The target was the phosphocarrier protein HPr from Paenibacillus.

Target sequence: MRVHDVTVPEDLQPDHLQRIAQQASQFRSDIKIKFENERIQLDAKSLLGMMMLPLRRGTRVTVLAQGNDEEEALERIASLLERQEWRS

Starting antibody Fv, with heavy (H:) and light (L:) chains each numbered sequentially: VH: QVQLVQSGAEVKKPGASVKVSCKGSGYTFTDYLMHWVRQAPGQRLEWIGEISPEYGAPYYNQKFKGRVTLTVDISASTAYMELSSLRSEDTAVYYCARLPATDEGGLALDVWGQGTLVTVSS VL: DVVMTQSPLSLPVTPGEPASISCRSSQSLLGYAGTNLFNWYLQKPGQSPQLLIYGASNRFSGVPDRFSGSGSGTDFTLKISRVEAEDVGVYYCMQSFEYPYTFGQGTKVEIK

Backbone model:
Amino acid sequence: MRVHDVTVPEDLQPDHLQRIAQQASQFRSDIKIKFENERIQLDAKSLLGMMMLPLRRGTRVTVLAQGNDEEEALERIASLLERQEWRS
Amino acid sequence: QVQLVQSGAEVKKPGASVKVSCKGSGYTFTDYLMHWVRQAPGQRLEWIGEISPEYGAPYYNQKFKGRVTLTVDISASTAYMELSSLRSEDTAVYYCARLPATDEGGLALDVWGQGTLVTVSS
Amino acid sequence: DVVMTQSPLSLPVTPGEPASISCRSSQSLLGYAGTNLFNWYLQKPGQSPQLLIYGASNRFSGVPDRFSGSGSGTDFTLKISRVEAEDVGVYYCMQSFEYPYTFGQGTKVEIK
Repeated sequence: MRVHDVTVPEDLQPDHLQRIAQQASQFRSDIKIKFENERIQLDAKSLLGMMMLPLRRGTRVTVLAQGNDEEEALERIASLLERQEWRS
Repeated sequence: QVQLVQSGAEVKKPGASVKVSCKGSGYTFTDYLMHWVRQAPGQRLEWIGEISPEYGAPYYNQKFKGRVTLTVDISASTAYMELSSLRSEDTAVYYCARLPATDEGGLALDVWGQGTLVTVSS
Repeated sequence: DVVMTQSPLSLPVTPGEPASISCRSSQSLLGYAGTNLFNWYLQKPGQSPQLLIYGASNRFSGVPDRFSGSGSGTDFTLKISRVEAEDVGVYYCMQSFEYPYTFGQGTKVEIK
């Protein structure tokens, strides 16, 4: 299992949430988004899961990935939450 | 058959609050997000916010921040919208509408309630 | 906020003739998944809105094939190949690309 802390730089928009769910679904690993100071983990592969709690600017979350491709999965999803990949 | 049924019309004075209910039937309530939209007489549709059913987690149009509260009761398959500090410009028909949160359904409001007229007058 | 601009705002039509409604967004609505997060609704007199077209071009279940949607990015068009009396009402475009979701001004279609 690999983990990575992310601070969301801007409110995530419906299009971006759709992209995260689509991209997460490309990996074999389980991918969860855990909110800081909360017991709740969201399934990054589910658009409904990604929309269950707002990911606002300044929200601190931990990305957790577990599986054969966990390192690649973690890097991809963390970068989408930070918006670095599509801005590069 | 899929249906959203809203509570009846309301007449309110300025400064009061209103709570509108929206009961879903014919579908799995937790598979869809519930949205709220209003329409003042002769005006365009205006999005109020959305709520996820499982955690009761709302996202609001910033225009209504501080005055609107969205809630759900999963056991009753019912969503609620409460608008406080009412003004005459809040006179509108208020709609609930569901949004399928899957790639196949897109991000469109596919089923709408019948609407609830809220009249705010002195 | 994404501004949605419809034209015309009023469209008197003769039954049996085609009709065309335009909607323009202040930014591209083409999502990263390759679909447009753009929809068309019809509000018939005294009724709630009903979904006609989703994803710019897909007819919703039960919508007659005389309705078609086209366009991508910022420019979208709804066409009615042959207007019928039951097609009167106000047509709205909507974007679901970013919060808050926003609608166009509406195009009132009337029989003349």

All effects on binding were estimated from computed structures, and none has been tested by experiment.

## Mutant 1

The first mutant combined H:Tyr59Met and L:Phe97Tyr. H:Tyr59 hydrogen-bonded to Asp11 and lay against Pro54 (residues without a prefix belong to the target). L:Phe97 rested on Asp15, their backbones hydrogen-bonded.

Predicted affinity fell, so the starting sequence remained the working design. The new tyrosine added a bond to Asp15, and L:Ala33 reached Gln18, but the methionine touched Asp11 and Arg56 without hydrogen bonding. Losing the Asp11 bond may have outweighed the gains.

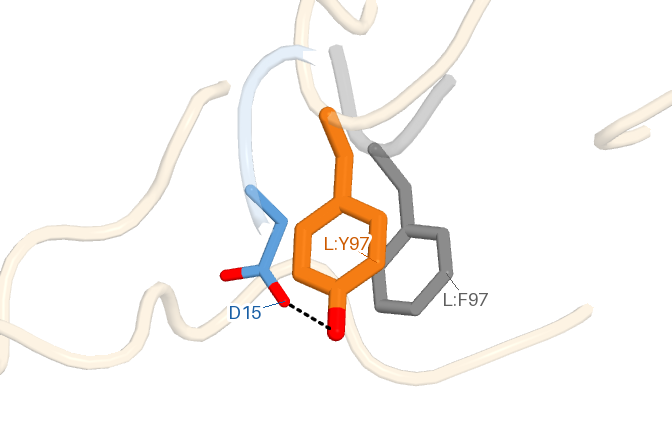
L:Phe97Tyr beside Asp15, with the old side chain gray, the new one orange and target residues blue. These views use one predicted model apiece and draw its polar contacts as dashes; only those that persist from model to model count as bonds in the text.

## Mutant 2

H:Gly106Pro was paired with L:Tyr32Asp. The glycine had no lasting target contact, while the tyrosine lay against Arg19 and Trp86 and bonded to Asp15 through its backbone.

The predicted effect was negative, and the complex could not be modeled reliably. Aspartate may have been repelled by Asp15, or proline may have strained CDR-H3.

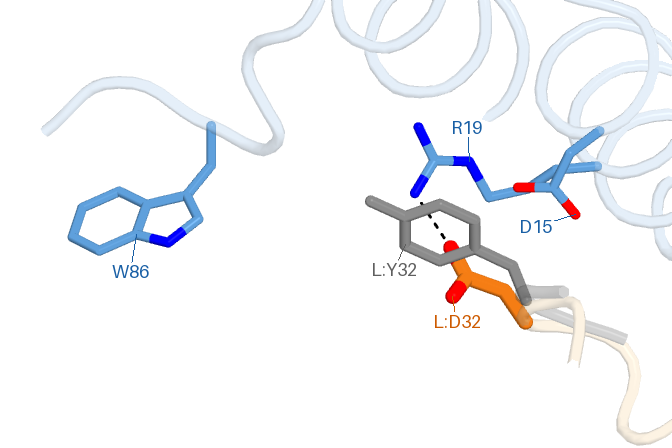
L:Tyr32Asp with Asp15, Arg19 and Trp86.

## Mutant 3

H:Asp31Leu and H:Ala101Leu placed leucines near Leu48, which the aspartate grazed and the alanine contacted directly.

The pair lowered predicted affinity. H:Leu101 reached Met51 as well as Leu48, while H:Leu31 stayed peripheral. These contacts did not explain the loss, though an exposed leucine may have been costly.

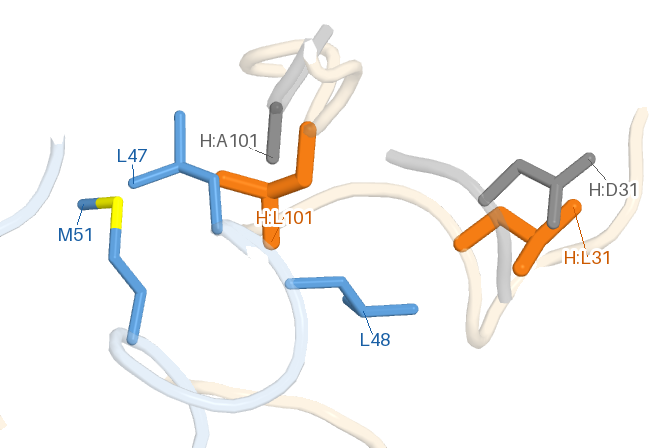
H:Ala101Leu and H:Asp31Leu with Leu47, Leu48 and Met51.

## Mutant 4

Next came H:Asp103Thr and L:Thr35Ala. H:Asp103 only brushed Gln18, and L:Thr35 made no consistent target contact.

Predicted affinity fell, and no dependable binding arrangement emerged. Either polar side chain might have helped shape its own loop.

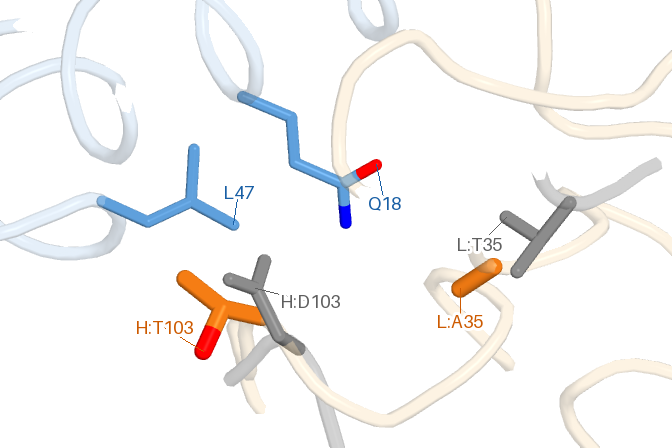
H:Asp103Thr and L:Thr35Ala with Gln18 and Leu47.

## Mutant 5

H:Pro100Leu changed a CDR-H3 residue that had no persistent contact with the target.

Predicted affinity rose, and this became the working design. The leucine also stayed off the target, but its neighbors engaged: H:Leu99 met Met51, H:Leu107 met Leu47, and the H:Gly105 backbone bonded to Gln18. L:Tyr32 lost its backbone bond to Asp15. Proline restricts backbone geometry, so replacing it probably let the loop settle against the target's helices.

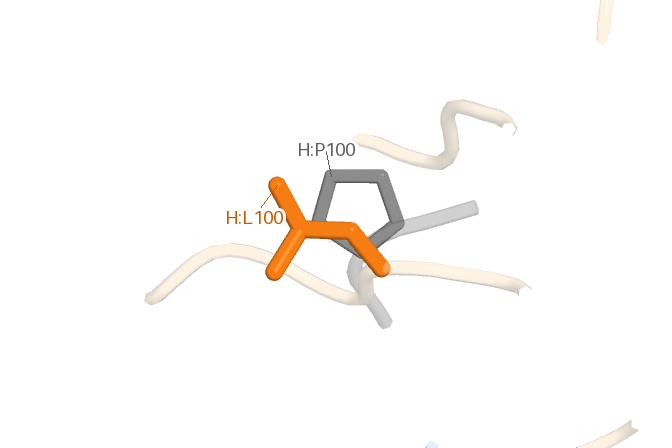
H:Pro100Leu, with no target residue near enough to draw.

## Mutant 6

L:Tyr101Met replaced a CDR-L3 ring that rested against Pro14.

Predicted affinity was essentially unchanged, and the working design kept its tyrosine. Methionine only skimmed Pro14, suggesting that close contact from this position was not critical.

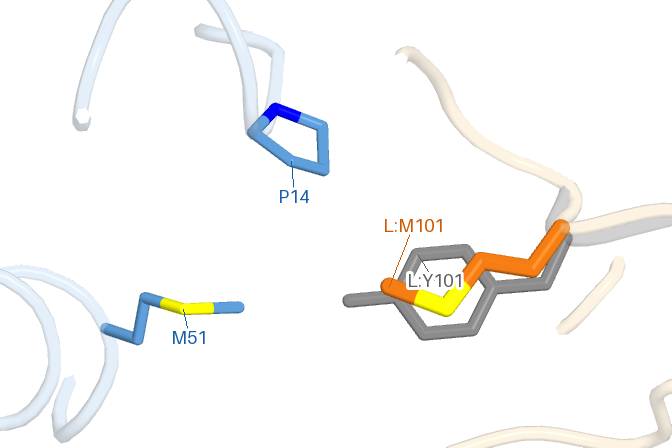
L:Tyr101Met with Pro14 and Met51.

## Mutant 7

H:Leu33Ile altered a CDR-H1 side chain nestled against Leu48, Met51 and Met52.

The predicted effect was neutral, and the change was not adopted here. Isoleucine touched the same residues, so this hydrophobic patch apparently accepted either branching pattern.

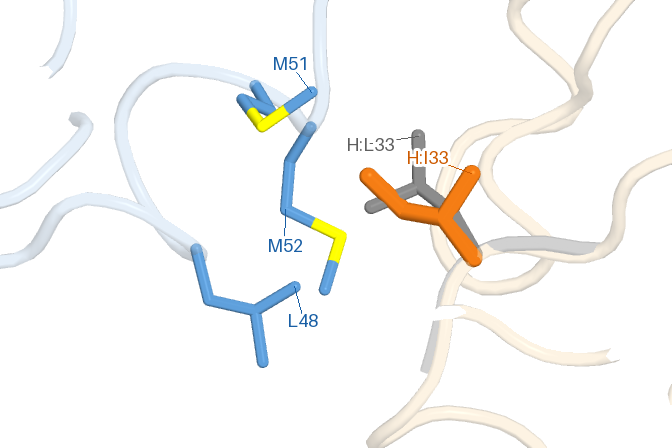
H:Leu33Ile with Leu48, Met51 and Met52.

## Mutant 8

This mutant carried H:Glu104Asp and L:Ala33Leu. The glutamate grazed Gln18, while the alanine contacted Gln18 and Gln22 and bonded to Gln18 through its backbone.

Predicted affinity fell. The aspartate made no steady contact, and the leucine touched both glutamines without the backbone bond. L:Tyr32 switched its backbone bond from Gln18 to Asp15, H:Ala101 left Leu48, and H:Leu107 left Leu47. Added bulk in CDR-L1 or the shorter acid in CDR-H3 may have displaced the loops.

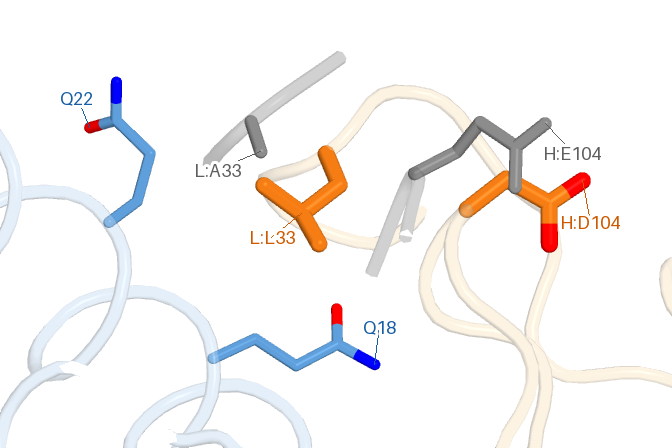
L:Ala33Leu and H:Glu104Asp with Gln18 and Gln22.

## Mutant 9

H:Leu33Ile returned alongside L:Ala33Gly. The leucine lay against Leu48, Met51 and Met52, and the alanine against Gln18 and Gln22, with a backbone bond to Gln18.

The predicted effect was positive, and both changes entered the working design. Isoleucine kept the hydrophobic contacts, while glycine let go of the target. Elsewhere, L:Tyr32 gained a hydrogen bond to Gln26, the H:Glu104 backbone bonded to Gln22, and H:Ala101 reached Leu47. Since H:Leu33Ile alone had been neutral, glycine probably made the difference, alone or together with it, perhaps by giving the loops room.

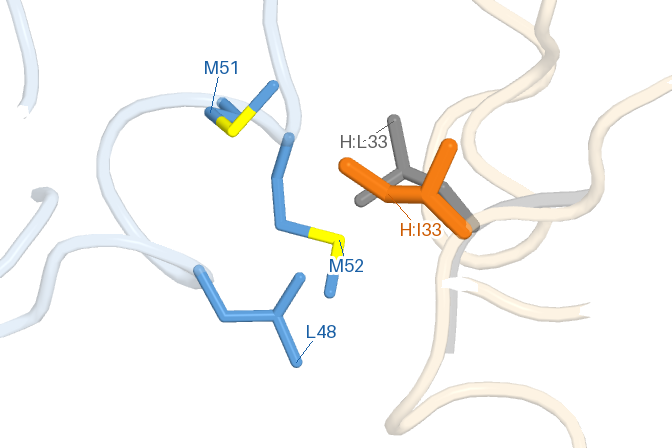
H:Leu33Ile beside Leu48, Met51 and Met52.

## Mutant 10

H:Tyr32Ile was combined with H:Thr102Asp. The tyrosine lightly touched Leu48 and Met52, and the threonine had no regular target partner.

Together they lowered predicted affinity. Contacts at both positions were unchanged, but H:Ala57 lost Pro54 and L:Tyr32 lost its Gln26 bond. The cost appeared indirect and could not be assigned to either change.

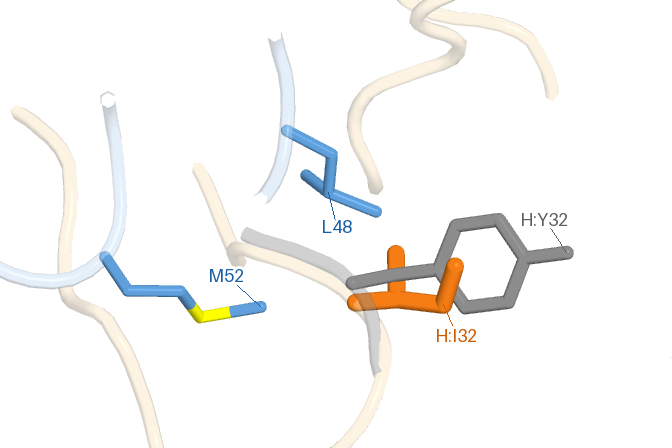
H:Tyr32Ile with Leu48 and Met52.

## Mutant 11

L:Tyr32Asp was now tried alone. The tyrosine stretched along Arg19, Gln22 and Gln23, hydrogen-bonding to Gln26 and, through its backbone, to Gln18.

The predicted effect was negative. Aspartate retained Gln18, Arg19 and Gln22 and bonded to Gln23, but the Gln26 bond disappeared, as did the bond from H:Glu104 to Gln22. It was probably too short to replace an aromatic ring along this helix.

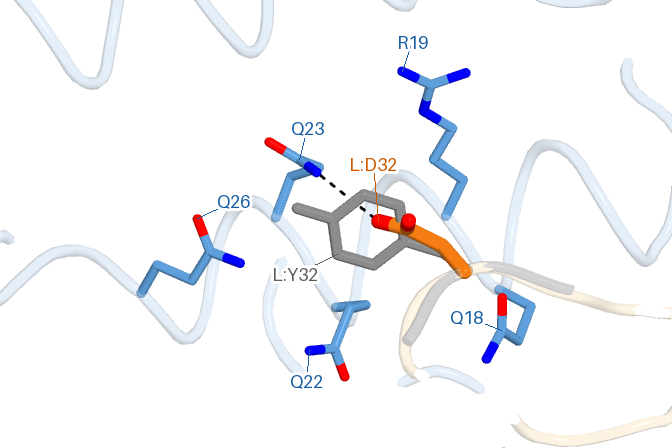
L:Tyr32Asp with Gln18, Arg19, Gln22, Gln23 and Gln26.

## Mutant 12

L:Tyr32Phe and L:Tyr99Lys replaced two tyrosines. The first spanned the helix from Gln18 to Gln26, while the second, in CDR-L3, covered Pro14 and made a backbone bond to Gln13.

Predicted affinity fell sharply, leaving the binder's placement uncertain. Phenylalanine lacks the hydroxyl for bonding to Gln26, and lysine offers Pro14 no flat ring. Either could have contributed.

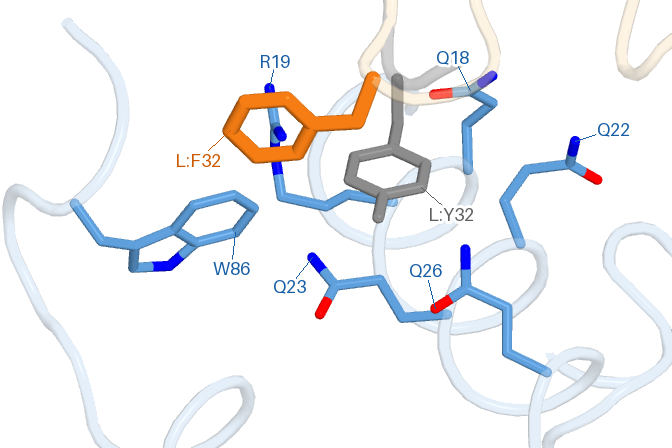
L:Tyr32Phe overlaid on the earlier design's pose, with Gln18, Arg19, Gln22, Gln23, Gln26 and Trp86.

## Mutant 13

H:Asp31Asn accompanied H:Gly105Ile. The aspartate brushed Leu48 and Met52, and the glycine made glancing contact with Gln18, Gln22 and Leu47.

Predicted affinity fell. Asparagine grazed only Leu48, and isoleucine found no stable partner. H:Leu107 gained Pro14, but H:Ile33 lost Met52, H:Ala57 lost Pro54, and H:Glu104 lost its Gln22 bond. A branched residue may have disfavored a loop shape that glycine allowed.

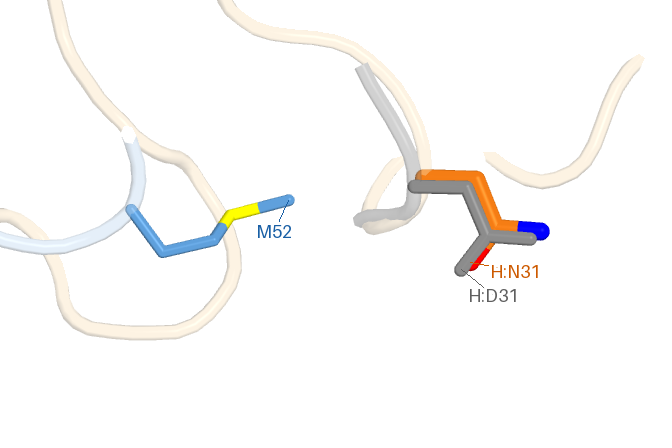
H:Asp31Asn with Met52.

## Mutant 14

This mutant joined H:Tyr32Ile to L:Tyr99Ile. H:Tyr32 skimmed Leu48 and Met52, while L:Tyr99 engaged Gln13 and Pro14.

The predicted effect was strongly negative, with no trustworthy model of the new contacts. Losing the ring over Pro14 was a plausible cause, as in mutant 12, although neither mutant isolated it.

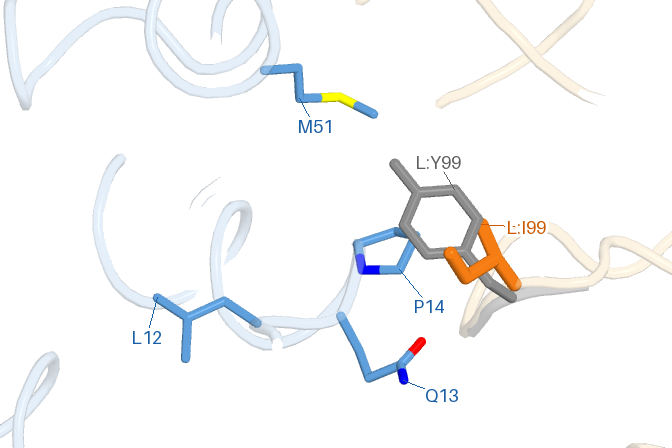
L:Tyr99Ile overlaid on the earlier design's pose, with Leu12, Gln13, Pro14 and Met51.

## Mutant 15

H:Tyr32Ile was next paired with H:Glu54Leu. The tyrosine brushed Leu48 and Met52, and the CDR-H2 glutamate just reached Met52.

Predicted affinity rose, and the working design took both changes. H:Leu54 settled against Met52, which H:Ile32 only grazed. H:Tyr55 moved from Ile40 and Met52 to Phe35 and Pro54, and H:Leu107 gained Pro14. Leucine probably suited this nonpolar surface better than a charged carboxylate, though neither change was tested alone.

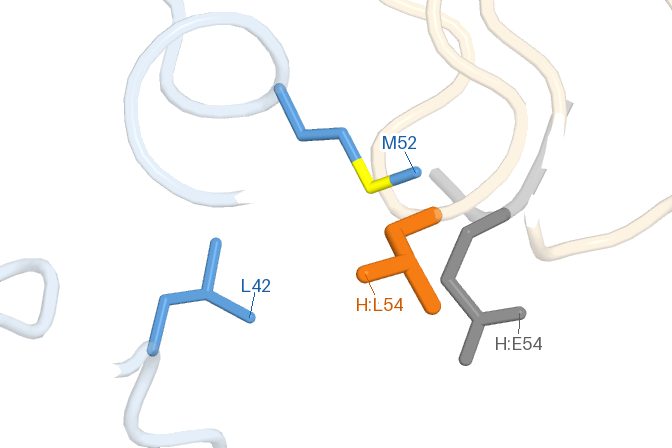
H:Glu54Leu with Leu42 and Met52.

## Mutant 16

H:Ser52Asn came with L:Tyr99Thr. The serine sat against Met52 and hydrogen-bonded to its backbone, and the tyrosine engaged Gln13 and Pro14.

A large fall in predicted affinity followed, and the binding geometry was unresolved. Asparagine may have crowded the serine's site, while threonine may have left Pro14 poorly covered.

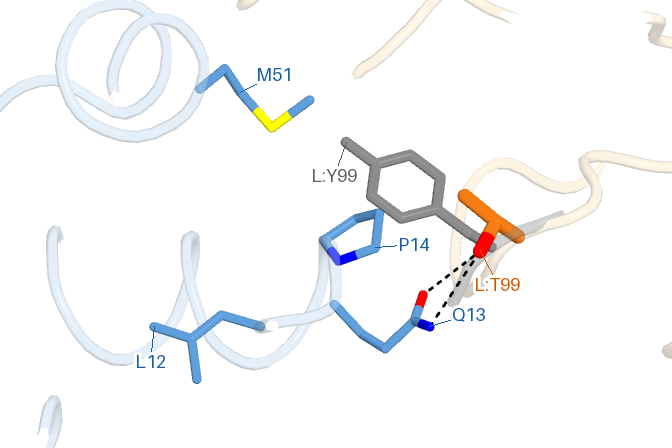
L:Tyr99Thr with Leu12, Gln13, Pro14 and Met51.

## Mutant 17

L:Gly31His added a side chain in CDR-L1 where glycine had lightly touched Gln18.

Predicted affinity fell steeply, and the binder could not be placed with confidence. Histidine probably either collided with the helix or disturbed a backbone shape that depended on glycine.

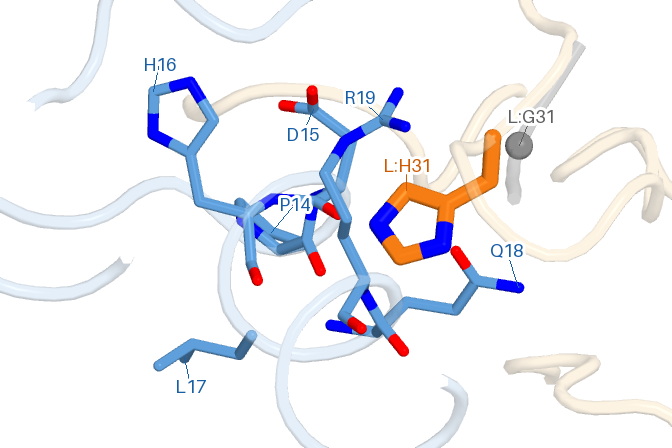
L:Gly31His overlaid on the earlier design's pose, with target residues Pro14 through Arg19.

## Mutant 18

L:Tyr99Met changed only the tyrosine that covered Pro14 and bonded through its backbone to Gln13.

The predicted effect was negative. Methionine preserved both interactions, although H:Leu54 lost Met52. A flexible chain may have positioned the binder less well than a ring lying against proline.

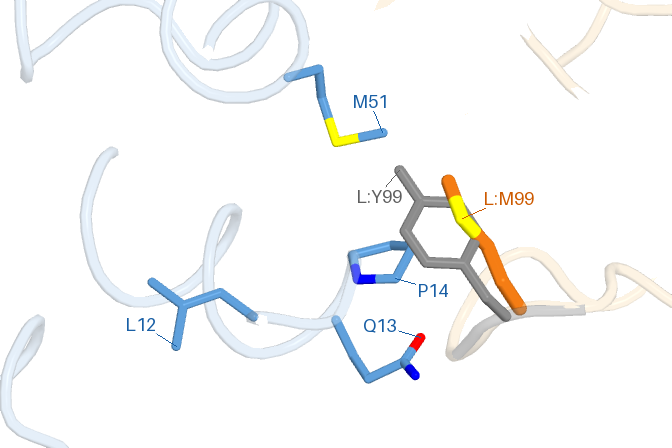
L:Tyr99Met with Leu12, Gln13, Pro14 and Met51.

## The final design

Mutant 15 was the best overall, with predicted binding far better than at the start. It carried H:Tyr32Ile, H:Leu33Ile, H:Glu54Leu, H:Pro100Leu and L:Ala33Gly.

Final sequence: VH: QVQLVQSGAEVKKPGASVKVSCKGSGYTFTDIIMHWVRQAPGQRLEWIGEISPLYGAPYYNQKFKGRVTLTVDISASTAYMELSSLRSEDTAVYYCARLLATDEGGLALDVWGQGTLVTVSS VL: DVVMTQSPLSLPVTPGEPASISCRSSQSLLGYGGTNLFNWYLQKPGQSPQLLIYGASNRFSGVPDRFSGSGSGTDFTLKISRVEAEDVGVYYCMQSFEYPYTFGQGTKVEIK

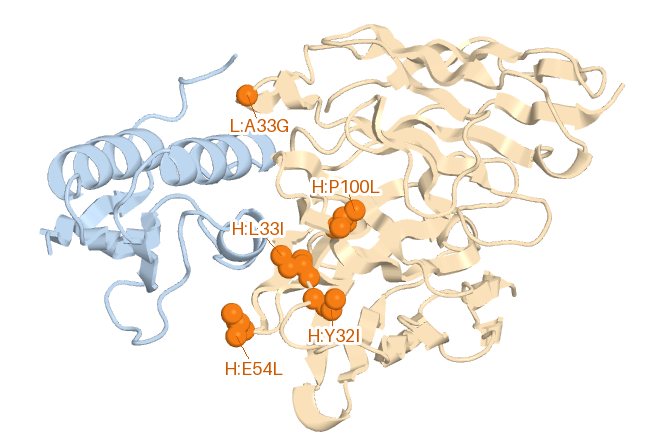
The final complex, with the target pale blue, the binder pale orange and side chains that differ from the start as orange spheres.

## What the predictions favored

Against the nonpolar patch of Leu47, Leu48, Met51 and Met52, the predictions favored aliphatic side chains: H:Ile33 (or leucine), H:Leu54, H:Leu99, H:Ala101 and H:Leu107. Hydroxyl-bearing residues supplied neighboring hydrogen bonds, from the small H:Ser52 to the Met52 backbone and from H:Tyr59 to Asp11.

Along the more polar stretch from Gln13 to Gln26, they favored tyrosines, with L:Tyr99 over Pro14 and L:Tyr32 reaching Gln26. Backbone bonds from these residues, L:Phe97, H:Glu104 and H:Gly105 held Gln13, Asp15, Gln18 and Gln22. Loop fit also seemed to matter, favoring L:Gly31, L:Gly33 and H:Leu100 despite their having little or no direct contact.

The clearest things to avoid were histidine in place of L:Gly31, aspartate in place of L:Tyr32, and loss of the L:Tyr99 ring. Paired changes also argued, less directly, against replacing H:Ser52 or H:Tyr59 and against bulky residues at L:33, H:101 or H:105.